# Tuning a minibinder against translation initiation factor IF-3

The starting design was a 72-residue, three-helix minibinder set against a patch of helix, strand and loop on translation initiation factor IF-3 from Candidatus Wirthbacteria.

Target sequence, possibly a single domain: MIKTKQRTNTDIRVPEVRLIDEKGVQLGVVPIAEALRIAEERGLDVVEVSPQAVPPVCKIQNYDKLRYERKKQEEKARKMTRKQELKEIRLTPNTGENDIQIKVNQARKFLEAGDKVSVSIKFMGREITHPQLGKDILQKVKDGLRNVAVVESAPMFERRKLFMIFKPALDEGKK

Starting binder: SFEALFDRLMAEKAQQIEQAEEELDAQGISVDALYEDLEEHGEDTEDPDARALDDRISELWDQFNAEMAAAQ

Structure prediction before any mutation:
Amino acid sequence: MIKTKQRTNTDIRVPEVRLIDEKGVQLGVVPIAEALRIAEERGLDVVEVSPQAVPPVCKIQNYDKLRYERKKQEEKARKMTRKQELKEIRLTPNTGENDIQIKVNQARKFLEAGDKVSVSIKFMGREITHPQLGKDILQKVKDGLRNVAVVESAPMFERRKLFMIFKPALDEGKK
Amino acid sequence: SFEALFDRLMAEKAQQIEQAEEELDAQGISVDALYEDLEEHGEDTEDPDARALDDRISELWDQFNAEMAAAQ
């Protein structure tokens, strides 16, 4: 949803407004100067919410916080209607530390978008007799994702792959 | 502990794979060549020794997965 920019504070150039305070209480029709004074006393903004009304309707609120909260609600609603996908990230037992970190950052972005991530280590040749190398890499990935993910599937083998699956952590870490 | 069991079973299956490699080496079969064939052809390999090695590896990891699942 695209929002048009609402007039706030001194951008409101009418002599009088119907004012609603931050708690939803109607303060009636007041001069714009009085509306600005009330908002300033409360550390808030005057936002013109109904410019077509006569007089225009304004609300006292934290406009920057409201824009932030609306953006978060729109993102949340989009995620709720979006089908969750399983993204795959591939590594090898020889993947270096810098490349591991690149893959962790990539996985983090997928998890933050609400997708699950399968992280797999492909063993080639005799590498399959040194599976601990793959487990050590998976542990590093798990550690790098602990703030954004939980393990959905513990490490398992499929032929010559060792893999595990992560899902997004619930937004309940702050209580 | 679960982690100790995981490490032990993983090492056991890896050792059994090494034993299969040693048996092939003892027959004069180049294990590196078999792995190279498997990298190129995968499940479509026509080399019976490469097929047998790949099947043995898959069997051992299926056992690993089953044993770990049973321990939960």

Helix 1 of the binder ran along the target helix bearing I128, T129, P131, Q132 and K135. Helix 2 faced the target's M124–R126 loop, and helix 3 reached I128, F157 and R159.

Nothing here was measured: every structure was predicted, and every outcome came from comparing modelled interfaces. Each round mutated the best binder so far, called the parent.

## Round 1: I17W

I17, on helix 1, lay against the target's I128 and T129. With tryptophan there, predicted binding was far weaker. W17 only grazed those residues, while the binder's M10 lost target Q132 and its E43 stopped resting against target R159. The large ring probably did not fit where isoleucine had.

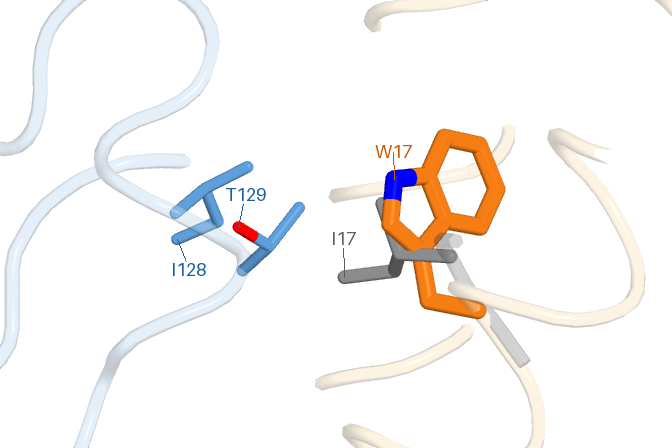
I17W beside I128 and T129, with the old side chain gray, the new one orange and target residues blue. Here and below, any dashes link polar atoms that lie close in one sampled model; some don't hold up in repeat predictions, and the text doesn't count them.

## Round 2: Y35E

Y35, on helix 2, covered the target's G125 and R126. Glutamate left predicted binding about the same, and the parent stayed. E35 kept G125 and traded R126 for a salt bridge to target R160, while the binder's W61 gained a hydrogen bond to the target's R159 backbone. The gains and losses may have cancelled.

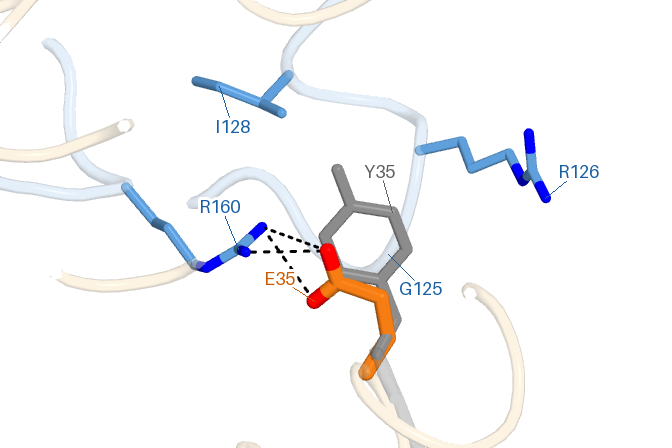
Y35E with target G125, R126, I128 and R160.

## Round 3: Y35A

The same tyrosine, over target G125 and R126, became alanine. This design ranked better and became the parent. A35 touched only G125, but the binder's I57 now reached target R159, and W61 again bonded to that arginine's backbone. A small, neutral residue may have let the neighbouring helix settle more comfortably.

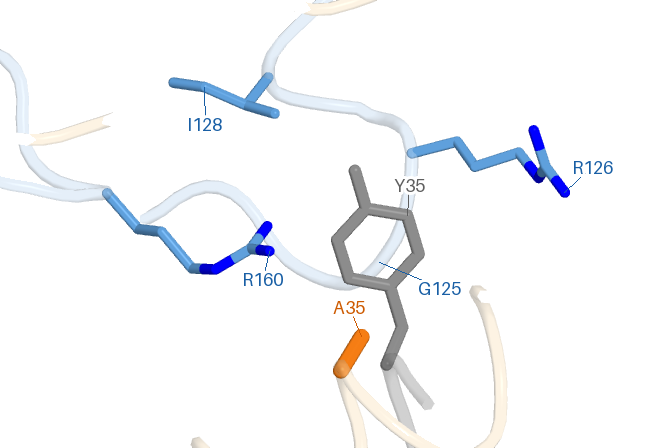
Y35A with target G125, R126, I128 and R160.

## Round 4: S58A and W61Q

On helix 3, S58 touched target R159, while W61 spanned I128, P131, F157 and R159. The pair was predicted to impair binding severely. A58 made no lasting contact, Q61 kept only F157 and the R159 backbone bond, and the binder moved on the target. Losing the broad nonpolar ring was a likely cause, though neither mutation was tested alone.

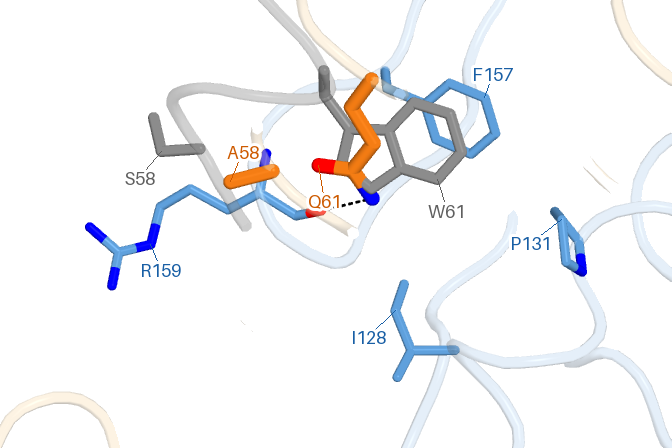
W61Q and S58A with target I128, P131, F157 and R159.

## Round 5: I57M

I57, on helix 3, rested against target R159. The methionine variant was predicted to bind much more weakly. M57 met I128 instead, and the binder slid, separating its M10 from target Q132 and F157. Branched isoleucine may have braced the arrangement better than a flexible chain.

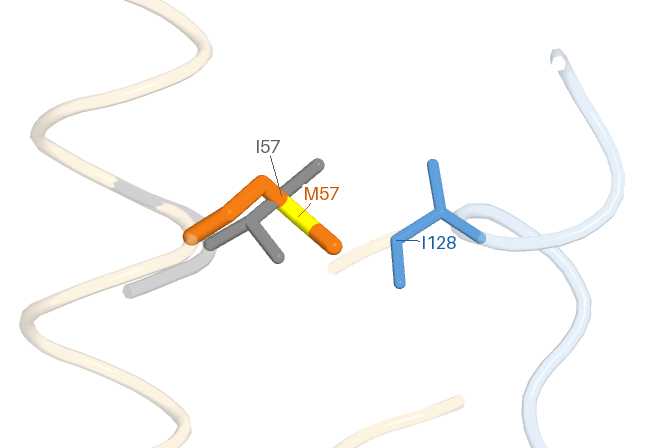
I57M near target I128, with the old binder overlaid on the new pose.

## Round 6: M10Q and E18Q

On helix 1, M10 nestled among the target's P131, Q132, K135 and F157, and E18 touched T129. Together the glutamines ranked worse. Q18 kept T129, while Q10 stayed on P131 and hydrogen-bonded to Q132 but lost K135 and F157. That pointed tentatively to position 10.

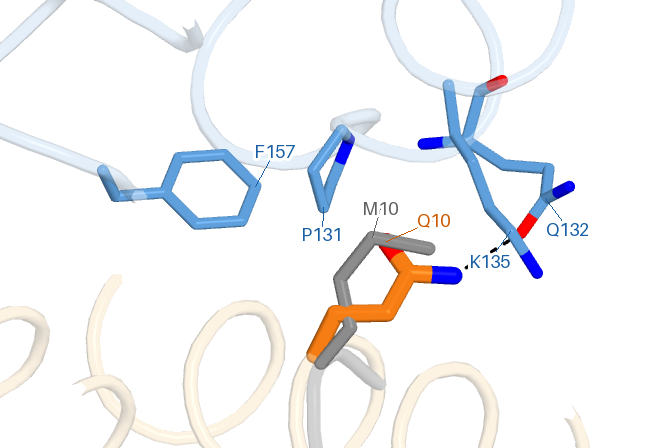
M10Q from the double mutant, with target P131, Q132, K135 and F157.

## Round 7: M10Q

Here only M10, with its contacts from target P131 to F157, was replaced. Predicted binding was weaker, so E18Q was not needed for a decline. Q10 again bonded to Q132 and gave up K135 and F157. A hydrogen bond apparently could not repay the loss of methionine's nonpolar reach.

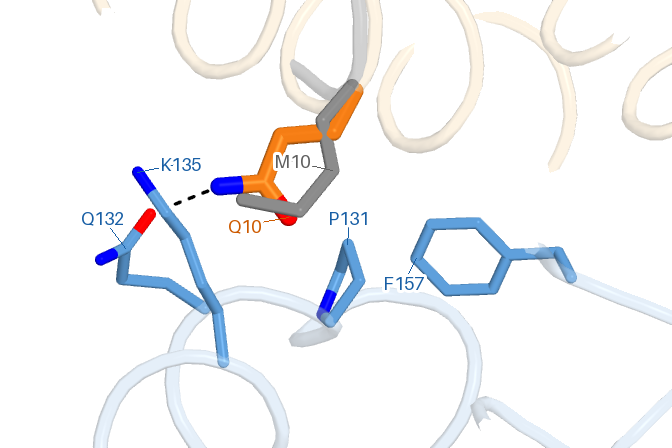
M10Q alone, with target P131, Q132, K135 and F157.

## Round 8: D54S

D54, on helix 3, formed a salt bridge with target R159. Serine was predicted to diminish binding sharply, and the binder could no longer be placed reliably. A short, neutral hydroxyl was probably no substitute for a carboxylate beside this arginine.

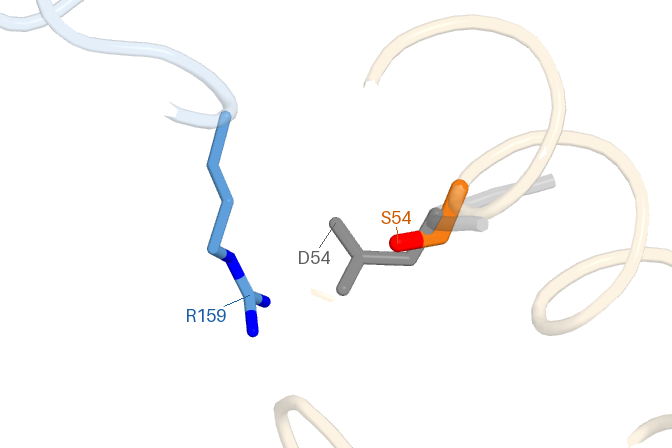
D54S and target R159.

## Round 9: A14G and E43R

A14, on helix 1, sat against target T129 and P131, and the loop residue E43 paired with target R159. The variant ranked far worse, with no dependable binding arrangement. Glycine can loosen a helix, and arginine would be expected to repel R159, so either could have been responsible.

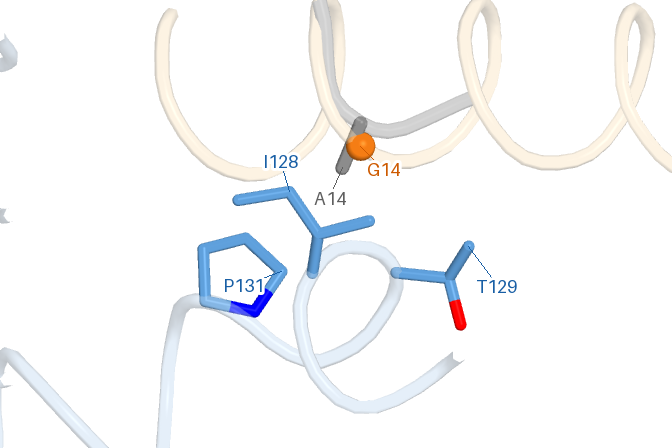
A14G with target I128, T129 and P131.

## Round 10: D32E and W61F

D32, on helix 2, formed a salt bridge with target R126, and W61 lay across I128, P131, F157 and R159. Predicted binding became much weaker. E32 scarcely reached R126. F61 kept the nonpolar partners but lost R159, having no ring NH to offer its backbone. Both changes could have contributed.

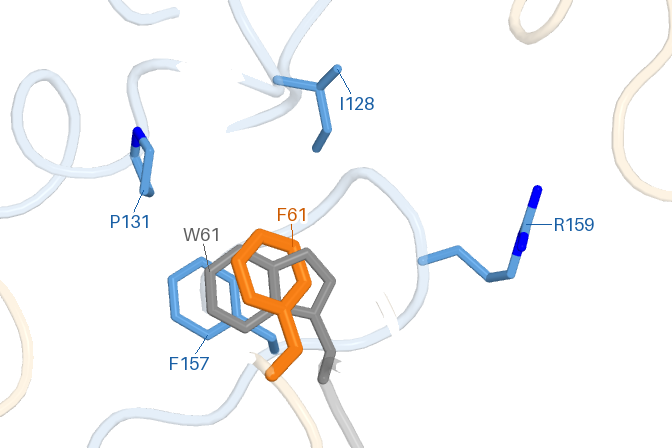
W61F with target I128, P131, F157 and R159.

## Round 11: E39Q and L53W

E39, on helix 2, touched target M124, while L53, on helix 3, only brushed R160. These mutations were predicted to impair binding greatly. Q39 all but left M124, W53 gained nothing, and the binder's I57 contact and W61 hydrogen bond with target R159 disappeared. Lost charge or added bulk might each explain it.

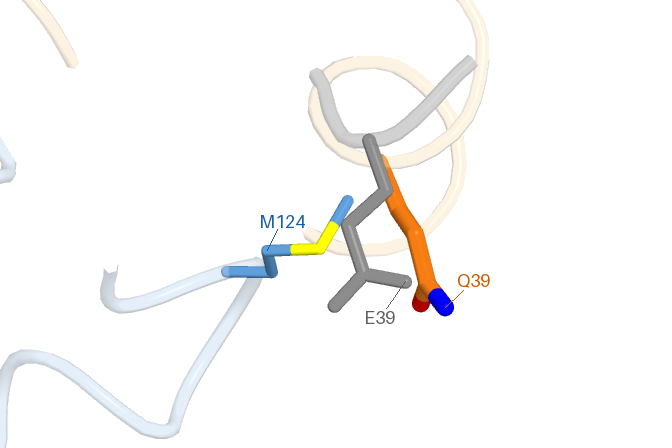
E39Q near target M124, with the old binder overlaid on the new pose.

## Round 12: A35F and E39L

On helix 2, A35 met target G125 and E39 met M124. The more hydrophobic pair ranked far worse. F35 spread over G125, R126 and I128, and L39 kept M124, but helix 1 lost contacts with target I128, T129 and Q132. Bulk here may have pried that helix away, although the lost acid could also have mattered.

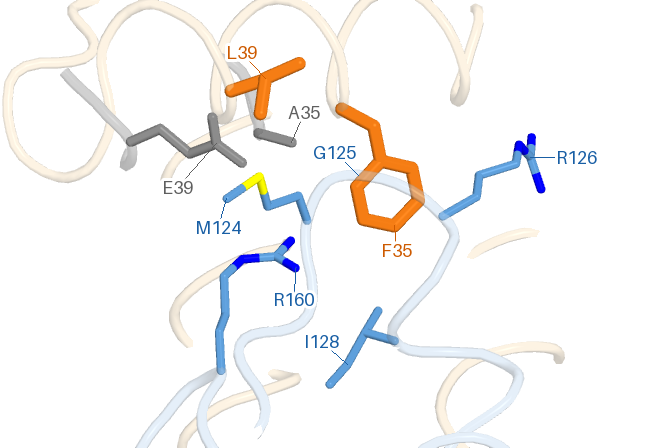
A35F and E39L with target M124, G125, R126, I128 and R160.

## Round 13: I17Q and Q72E

I17 leaned on target I128 and T129, whereas the terminal Q72 lay just within reach of A154. The variant was predicted to bind far more weakly, and its placement was uncertain. Putting a polar group at position 17 seemed the likelier cause, but it was not isolated.

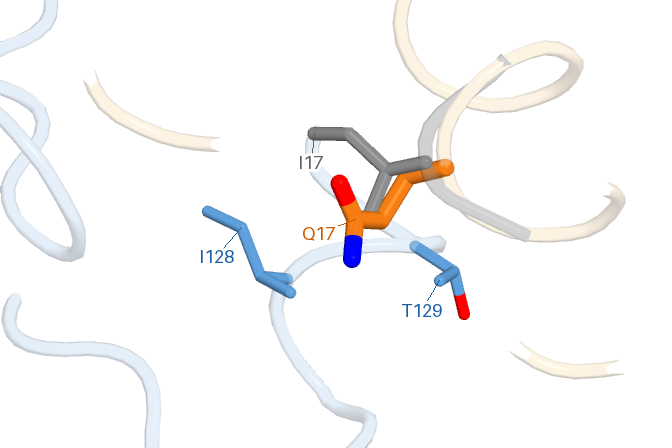
I17Q near target I128 and T129, with the variant overlaid on the parent's pose.

## Round 14: F2Y and E39D

F2, on helix 1, had no consistent target partner, and E39 touched M124. The pair was predicted to boost binding and was carried forward. Y2 only skimmed target A154. D39 kept M124 and added a hydrogen bond to the G125 backbone and a salt bridge to R160. The shorter acid may have been better positioned, though a role for Y2 could not be excluded.

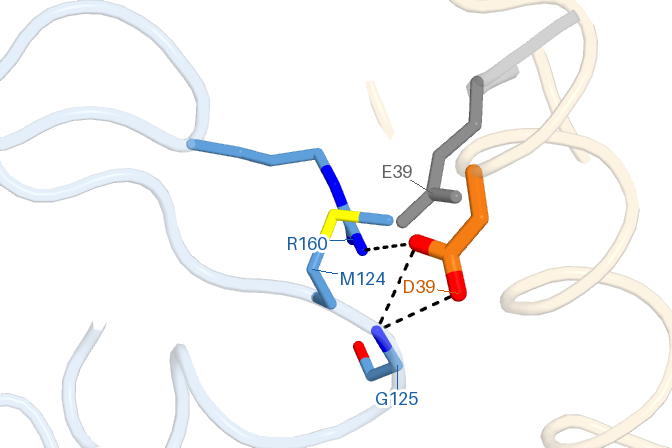
E39D with target M124, G125 and R160.

## Round 15: D39V

In the new parent, D39 engaged target M124, G125 and R160. Valine ranked worse. It retained M124 but neither polar interaction, suggesting that the carboxylate offered more than a similarly sized nonpolar group.

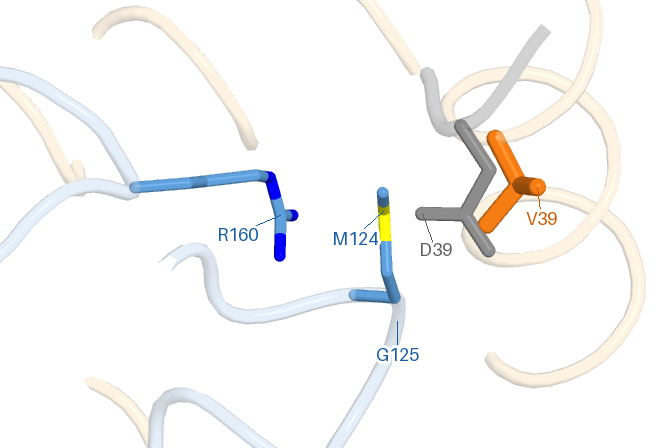
D39V with target M124, G125 and R160.

## Round 16: D54S and D55N

Both helix 3 aspartates formed salt bridges with target R159. With them neutralized, predicted binding was far weaker. S54 and N55 hardly reached the arginine, consistent with a need for negative charge there. D54S had already been damaging alone, so the share due to D55N remained unknown.

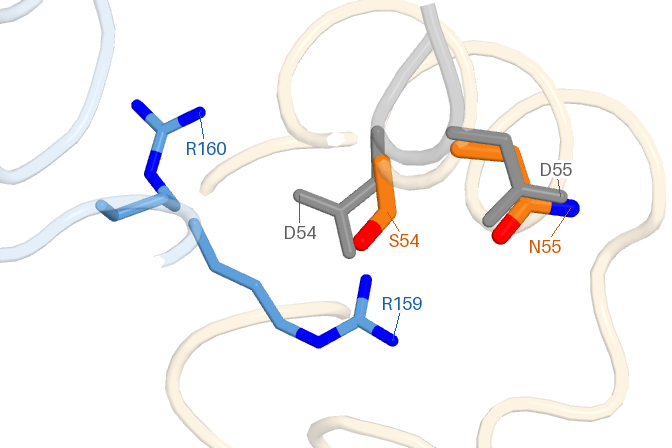
D54S and D55N with target R159 and R160.

## The best design

The round 14 design, carrying F2Y, Y35A and E39D, was the best overall. It ranked far better than the start, and its interface was predicted with confidence.

Final binder: SYEALFDRLMAEKAQQIEQAEEELDAQGISVDALAEDLDEHGEDTEDPDARALDDRISELWDQFNAEMAAAQ

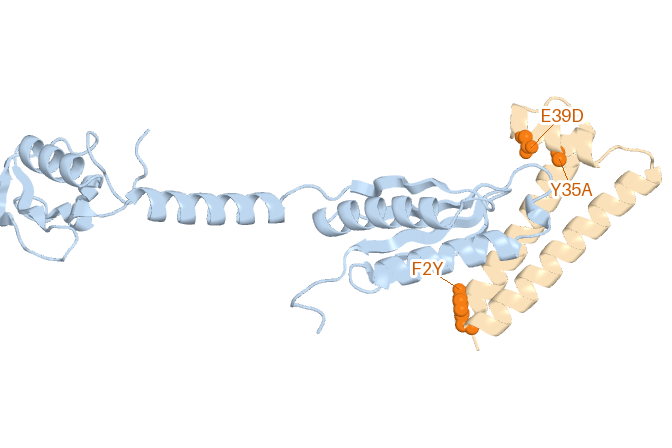
The final complex, with the target pale blue, the binder pale orange and the mutated side chains as orange spheres.

## What this target wants

The predictions favored a nonpolar centre, with the binder's M10, A14, I17, I57 and W61 covering the target's I128, T129, P131 and F157. Shape appeared to matter as well as hydrophobicity, since tryptophan at 17 and methionine at 57 both ranked far worse. Glutamine at 10 was also disfavored, and both replacements of W61 fared poorly, though each had a companion mutation.

Around that centre, the models placed binder acids against target bases: E3 and D7 at K135, E21 and D32 at R126, D39 at R160, and E43, D54 and D55 at R159. Single mutations supported aspartate at 54 most strongly and at 39 as well, while the other pairings were never tested alone.

Facing target G125, alanine was preferred at binder position 35. Overall, the predictions favored keeping that position small, preserving the acids near R159 and R160, and avoiding polar or oversized replacements in the centre.